A tyrosine in a loop between two helices marked the site that this nanobody faced on its target, a transcriptional regulator. Nearby lay an aspartate and a small hydrophobic patch of leucine and alanine. The structures and outcomes described here are plausible but untested predictions from a model, and none was measured.

Target sequence: MGRNHEKLHNNLEEHRKASGYTQQDLSLAADVSRKSINAIENGIYIPSTVLALKIAKTLNCTVEELFELPNLKKH

Starting nanobody: EVQLVESGGGLVQPGGSLRLSCAASGRTFSLAAMAWFRQAPGQEREFVAGIFLKTGTSLYADSVRGRFTNSRDNSKNTLYLQMNSLRAEDTAVYYCAAPGKDSGGSITDPNGLDYWGQGTLVTVSS

A model of the two together, with the target as the first chain:
Amino acid sequence: MGRNHEKLHNNLEEHRKASGYTQQDLSLAADVSRKSINAIENGIYIPSTVLALKIAKTLNCTVEELFELPNLKKH
Amino acid sequence: EVQLVESGGGLVQPGGSLRLSCAASGRTFSLAAMAWFRQAPGQEREFVAGIFLKTGTSLYADSVRGRFTNSRDNSKNTLYLQMNSLRAEDTAVYYCAAPGKDSGGSITDPNGLDYWGQGTLVTVSS
């Protein structure tokens, strides 16, 4: 399943909203374009390591809380 | 319902410092963020600084970055704005604001904020 092009399973929108951020707010706070935030949340764009770390730091959570490999069988 | 009350405004010389306070009361446990705006005569309200209460992360307008700092006292639901290296263009009425429960607007947009204080005047003049 791995993809060279497979979507990353992500919880970004959920965590962002729970922390009280709009996409614009997170864009400003993390110094990441709003377009990138939106594309990540919609599964169109897989963030770089640096970008993922910036977002996680801003939301005061871990990268693993935000992004998961599309694994596999959740039981 | 939330009430916001600003204090700490006054007259200060250029290069000086001033600390503003915003005390929040009412149903404050549900607040997600708090922000400072300012309005100079003849101008629209301008975002100055904000903080997301669950994460502790602050935002600053470019015009104040490095000079102004948010901080808060969690036990007293009070947001502070430390203003250093003040300039004449910082003269304005400063407002504390907060979004409502289901606000979808950015804290940098005055239309995204539902609760506003009465304002406190800051004058920077030699």
């Amino acid at each position: 399943m791995g993809r060279n092009h497979e979507k990353l399973h992500n919880n970004l929108e959920e965590h962002r909203k729970a922390s009280g951020y709009t996409q614009q707010d997170l864009s400003l706070a993390a110094d990441v374009s709003r377009k990138s935030i939106n594309a990540i949340e919609n599964g169109i764009y897989i963030p770089s390591t640096v970008l993922a770390l910036k977002i996680a730091k801003t939301l005061n959570c871990t990268v693993e809380e935000l992004f998961e490999l599309p694994n596999l069988k959740k039981h | 319902e939330v009430q916001l009350v600003e204090s700490g405004g006054g007259l200060v010389q250029p290069g000086g410092s001033l600390r503003l306070s915003c005390a929040a009361s009412g149903r404050t446990f549900s607040l997600a963020a708090m922000a400072w705006f300012r309005q100079a005569p003849g101008q629209e309200r301008e975002f100055v600084a904000g903080i997301f209460l669950k994460t502790g992360t602050s935002l600053y307008a470019d015009s104040v970055r490095g000079r102004f700092t948010n901080s808060r006292d969690n036990s007293k639901n009070t947001l502070y704005l430390q203003m250093n290296s003040l300039r004449a263009e910082d003269t304005a009425v400063y407002y504390c604001a907060a979004p409502g429960k289901d606000s979808g607007g950015s804290i940098t947009d005055p239309n995204g904020l539902d609760y506003w204080g009465q304002g406190t005047l800051v004058t920077v003049s030699s």

Residues are numbered sequentially along each chain, without an antibody numbering scheme. At the outset, the nanobody's CDR2 lay against the target's tyrosine, Y21, while CDR3 met the target's Q24, D25 and L28. Each trial mutated the current lead, initially the starting nanobody.

The first trial combined T57V, D109Y and D114A. In CDR2, T57 had hydrogen-bonded to the target's Y21 and T58 backbone, while neither CDR3 aspartate had a steady target contact. The predicted effect was strongly negative. No reliable binding arrangement emerged. Valine resembles threonine in shape but lacks its hydroxyl, a plausible cost, although the other mutations may have contributed.

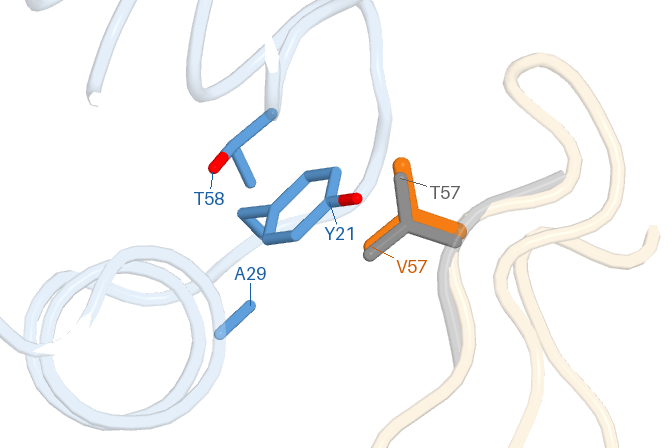
T57V is overlaid on the earlier design's pose near target Y21, A29 and T58, with the old side chain gray, the new one orange and target residues blue. Throughout, dashed lines are the polar contacts of just the one model drawn; the description keeps to bonds found in a majority of the models.

Trial 2 paired T57V, again replacing the threonine that bonded to target Y21 and T58, with S58T at a CDR2 position lacking steady contact. This variant was inferior by the score. V57 rested against target A29 without either hydrogen bond, the new threonine stayed unengaged, and the nanobody's T55 lost contact with target N60. The missing hydroxyl was the likeliest cause.

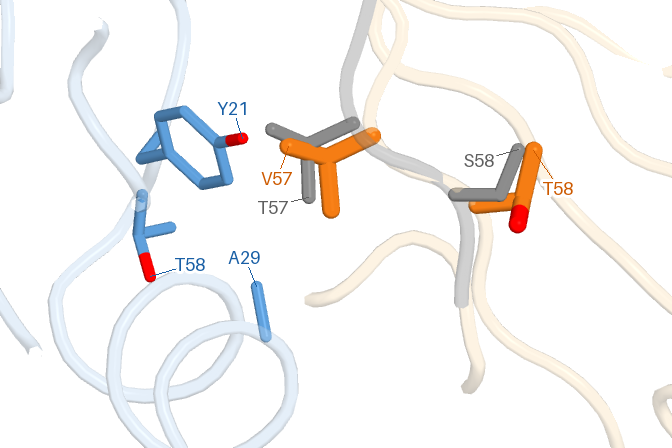
T57V and S58T are shown with target Y21, A29 and T58.

Trial 3 made three CDR2 mutations, K54S, T57I and L59Q. K54 had bonded to the target's A18 backbone and touched S19, T57 had made its two hydrogen bonds, and the nanobody's L59 had covered target L28 and A29. The combination was predicted to destabilize the complex greatly. The model could not place it with confidence, perhaps because polar and hydrophobic contacts were disturbed together.

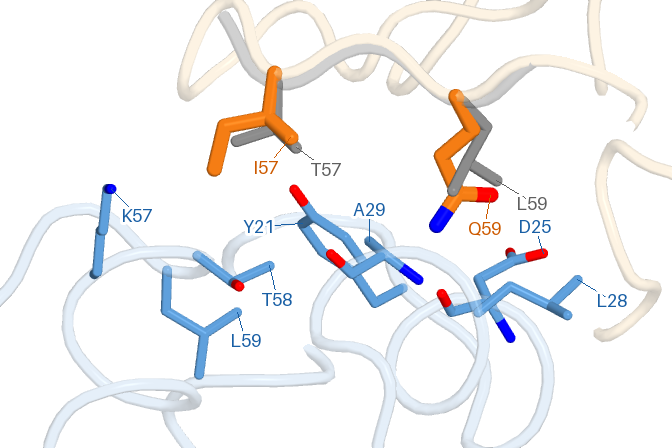
T57I and L59Q are overlaid on the earlier pose beside target Y21, D25, L28, A29, K57, T58 and L59.

In trial 4, A32N in CDR1 joined P99R and D114A in CDR3. A32 had only grazed target G20, and the other two had no steady contact. The set was predicted to boost binding and became the current lead. N32 settled against G20, while R99 bonded to the G20 backbone and formed a salt bridge with target D25; A114 remained unengaged. These gains may have outweighed the loss of K54's bond to target A18 and L59's contact with target A29, but no single mutation could be credited.

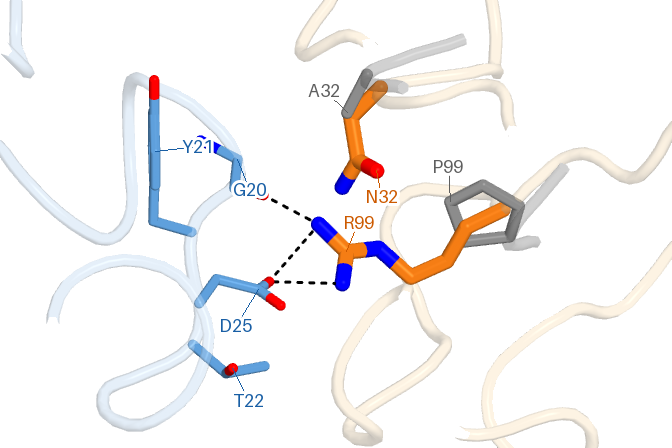
P99R and A32N are shown with target G20, Y21, T22 and D25.

Trial 5 tried T57V with R99L, replacing the partner of target Y21 and T58 and the partner of target G20 and D25. The predicted effect was negative. V57 only brushed Y21, A29 and T58, the new leucine hardly reached D25, and T55 lost target N60. Neither hydrophobic side chain could supply the old polar bonds, which probably mattered.

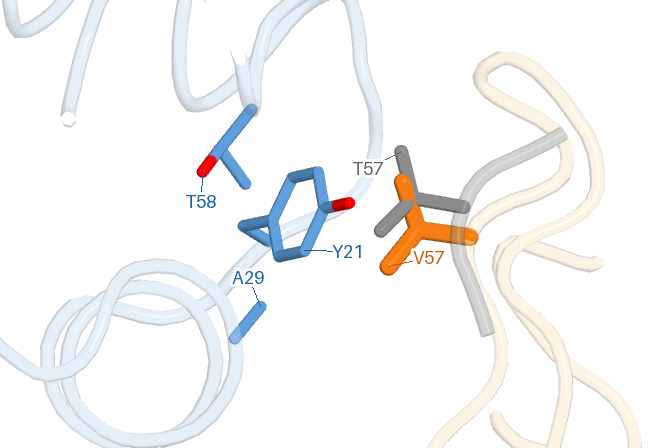
T57V is shown with target Y21, A29 and T58.

Trial 6 tested I107V in CDR3, where the isoleucine's backbone bonded to target D25. Predicted binding was essentially unchanged, and the current lead stayed. V107 kept the bond and also rested against D25. A bond made by the main chain can survive a change of side chain, which likely explains the tolerance.

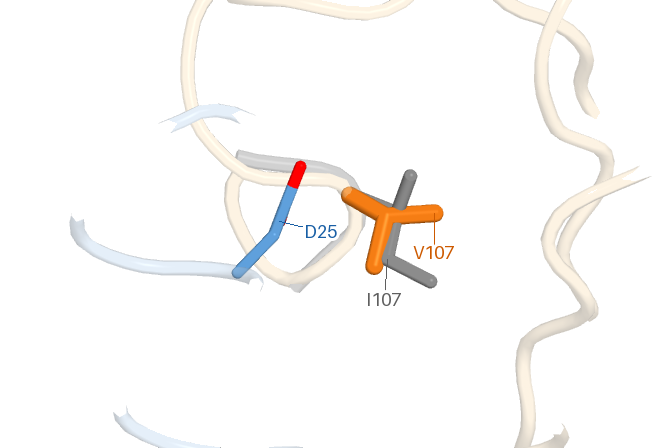
I107V is shown with target D25.

Trial 7 applied L59M to the CDR2 leucine lying on target L28. It was predicted to diminish binding. Methionine reached both L28 and A29, so the added contact brought no advantage. Its flexible, unbranched chain may have fitted the patch less snugly than leucine.

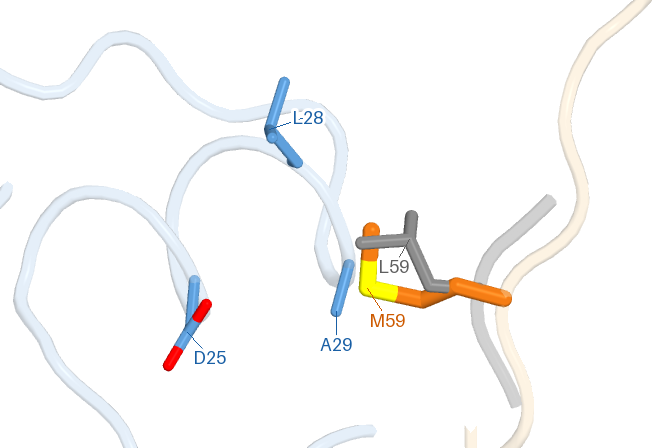
L59M is shown with target D25, L28 and A29.

S106T followed in trial 8, at a CDR3 serine that touched target Q24 and hydrogen-bonded to D25. The variant was level by the score and was not adopted. T106 preserved both interactions, presumably because it retained a hydroxyl and there was room for its extra methyl group.

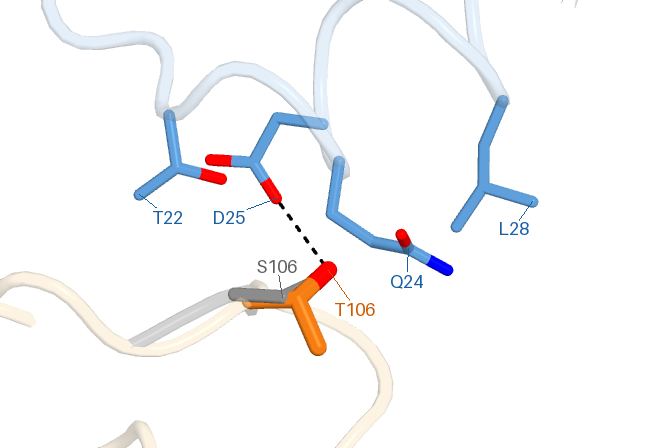
S106T is shown with target T22, Q24, D25 and L28.

Trial 9 combined N32I and L59V, whose original residues lay against target G20 and L28, respectively. The result was far inferior by the score. I32 still met G20, and V59 touched L28 and A29, but T55 no longer packed against target Y21 and R99 lost its salt bridge to D25. One or both of these beta-branched side chains may have shifted how the loops sat.

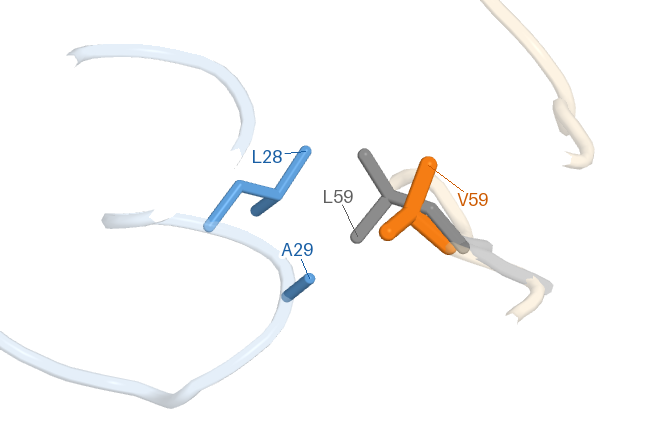
L59V is shown with target L28 and A29.

Trial 10 introduced R99F, replacing the arginine bonded to the target's G20 backbone and D25. The predicted effect was neutral, leaving the current lead in place. F99 had no steady target contact, and T55 lost target N60. The contacts did not explain this tolerance, but it suggested that the salt bridge was dispensable.

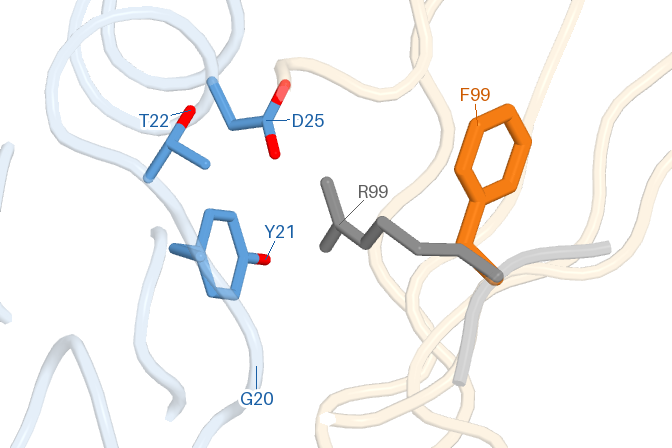
R99F is shown with target G20, Y21, T22 and D25.

In trial 11, N32H replaced the CDR1 asparagine resting on target G20. Predicted stability barely moved, and the mutation was not kept. Histidine made the same contact. Glycine leaves its backbone exposed, and either polar side chain could apparently lie against it.

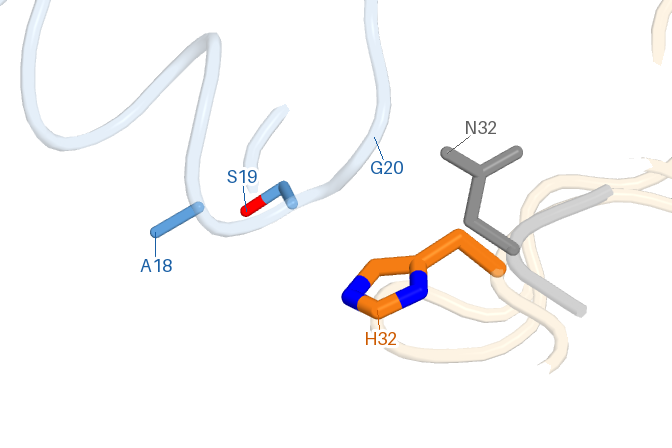
N32H is shown with target A18, S19 and G20.

Trial 12 made R99G, again at the partner of target G20 and D25. This was predicted to destabilize the complex. G99 made no steady contact, and T55 lost target N60. Phenylalanine had lost the same interactions without penalty, so the difference may lie in a large side chain supporting CDR3 where glycine left it too flexible.

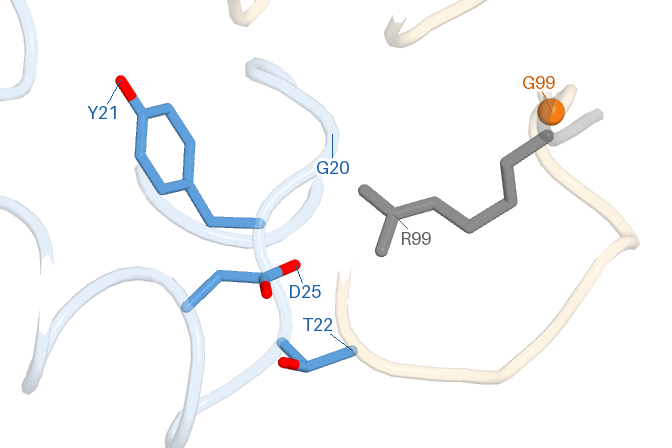
R99G is shown with target G20, Y21, T22 and D25.

Trial 13 brought together N32R, G104A and T108L. N32 had lain on target G20, while in CDR3 G104 had grazed target T22 and T108 had rested on L28. The variant was comparable by the score and was not carried forward. R32 bonded to the target's A18 backbone and touched S19 and G20, A104 had no steady contact, and L108 stayed on L28. The nanobody's F52 and L59 also regained target G20 and A29, respectively. Why these extra contacts gave no net gain was unclear.

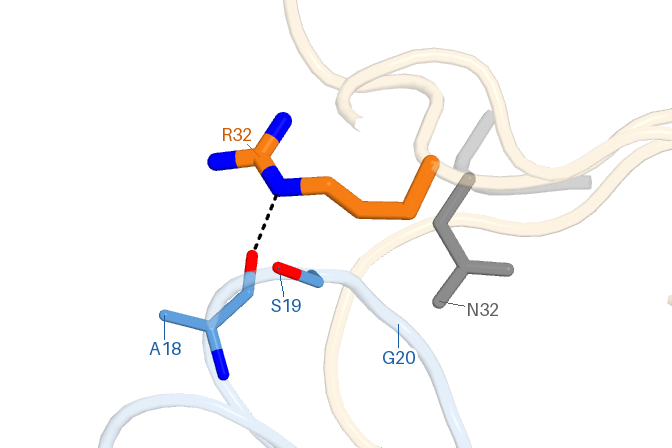
N32R is shown with target A18, S19 and G20.

Trial 14 paired L59G with R99A, replacing the leucine on target L28 and the arginine bonded to G20 and D25. The pair was predicted to diminish binding sharply. No dependable pose was found. Removing two large side chains probably took away both hydrophobic cover and loop support, though their shares could not be separated.

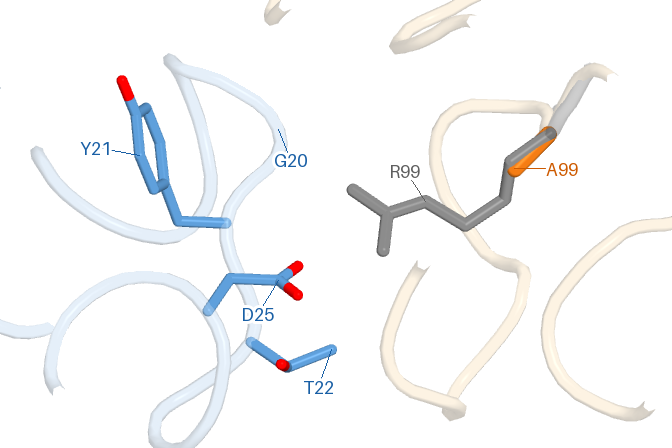
R99A is overlaid on the earlier pose beside target G20, Y21, T22 and D25.

Trial 15 tested G105I, at a CDR3 glycine that only skimmed target T22. The predicted effect was positive, and this variant became the current lead. I105 also just skimmed T22, so direct contacts did not account for the gain. Isoleucine allows fewer backbone conformations than glycine and may have steadied the loop beside S106 and I107.

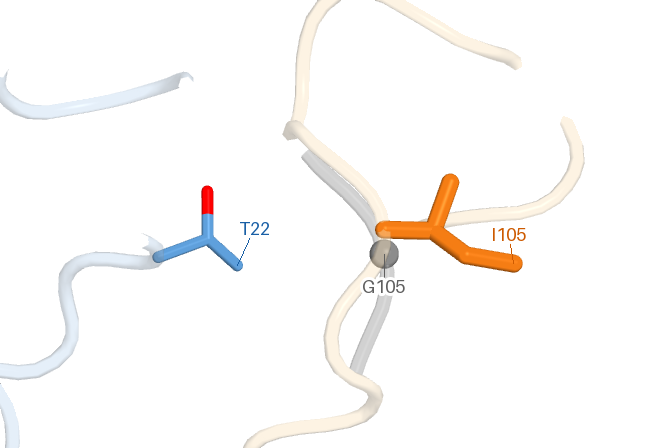
G105I is shown with target T22.

In trial 16, F52L replaced the CDR2 phenylalanine lying against target Y21 and D25. The mutation was predicted to destabilize the complex severely. L52 still touched both, but N32 lost target G20 and T55 lost the target's L59. The broad aromatic ring probably suited the tyrosine better and held neighboring contacts in position.

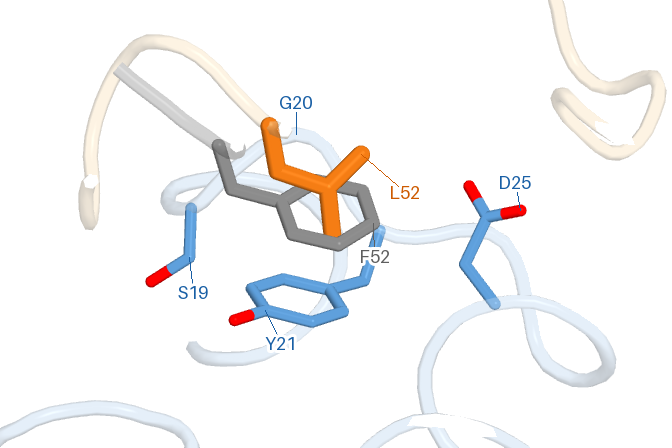
F52L is shown with target S19, G20, Y21 and D25.

Trial 17 combined I107V and T108V, at the residues that bonded through the backbone to target D25 and rested on target L28, respectively. The pair was superior by the score and became the current lead. Both contacts persisted. Exchanging threonine's hydroxyl for a methyl group plausibly suited the nonpolar L28. I107V alone had been neutral, which pointed toward T108V, but that test preceded G105I and so did not isolate the cause.

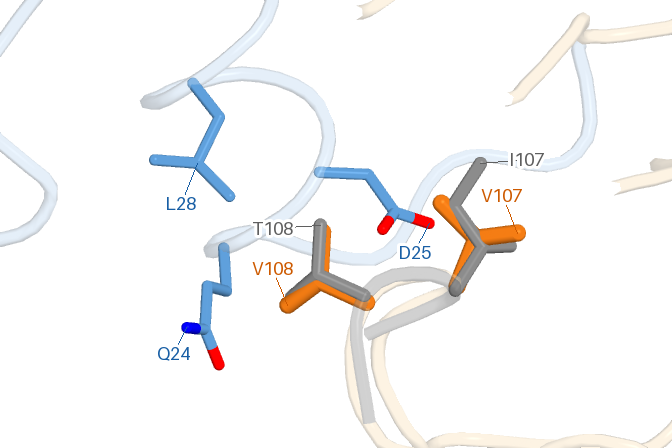
I107V and T108V are shown with target Q24, D25 and L28.

Trial 18 made T55W in CDR2, where threonine hydrogen-bonded to target Y21 and nestled against the target's Y21, L59 and N60. It was predicted to diminish binding. W55 bonded to target S19 and the target's L59 backbone and still touched N60, while K54 regained its bond to target A18. However, W55 no longer engaged Y21, and T57 lost its bond to the target's T58 backbone. The bulky ring likely displaced interactions worth more than those it added.

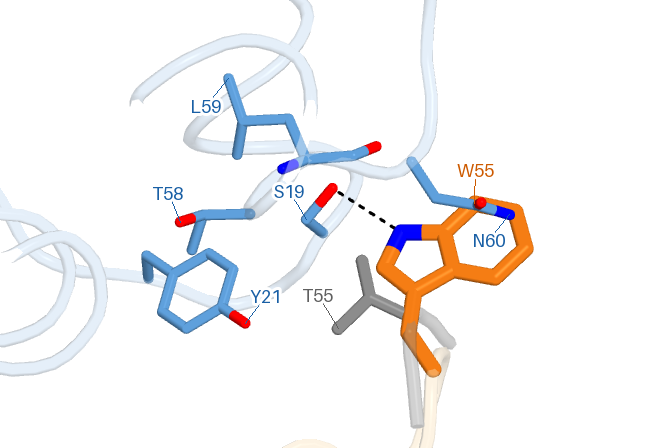
T55W is shown with target S19, Y21, T58, L59 and N60.

The best design overall came from trial 17 and carried A32N, P99R, G105I, I107V, T108V and D114A. It was far superior to the start by the score, with a confidently modelled interface.

Final nanobody: EVQLVESGGGLVQPGGSLRLSCAASGRTFSLNAMAWFRQAPGQEREFVAGIFLKTGTSLYADSVRGRFTNSRDNSKNTLYLQMNSLRAEDTAVYYCAARGKDSGISVVDPNGLAYWGQGTLVTVSS

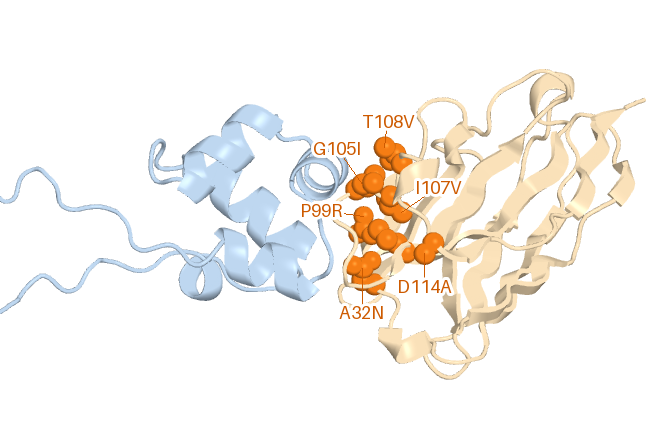
The whole final complex is shown with the target pale blue, the nanobody pale orange and side chains that differ from the start as orange spheres.

For the target's Y21 and the surface around it, the predictions favor an aromatic ring at nanobody position 52 and small hydroxyl-bearing residues at 55 and 57. In the final design, T55 bonded to Y21 and T57 to the target's T58 backbone. For target L28, they favor nonpolar cover, with leucine at nanobody position 59 and probably valine at 108. Target D25 was served by a hydroxyl at 106 and the backbone of 107, and conservative swaps were tolerated at both.

The predictions also favor a large residue at nanobody position 99, where arginine and phenylalanine fared alike, and isoleucine over glycine at 105. Position 32, facing target G20, accepted asparagine or histidine. They argue against shrinking F52, putting tryptophan at 55, glycine at 99 or methionine at 59. Every variant lacking the T57 hydroxyl also fared worse, though always alongside other mutations. Additional contacts alone were a poor guide to predicted binding at this site.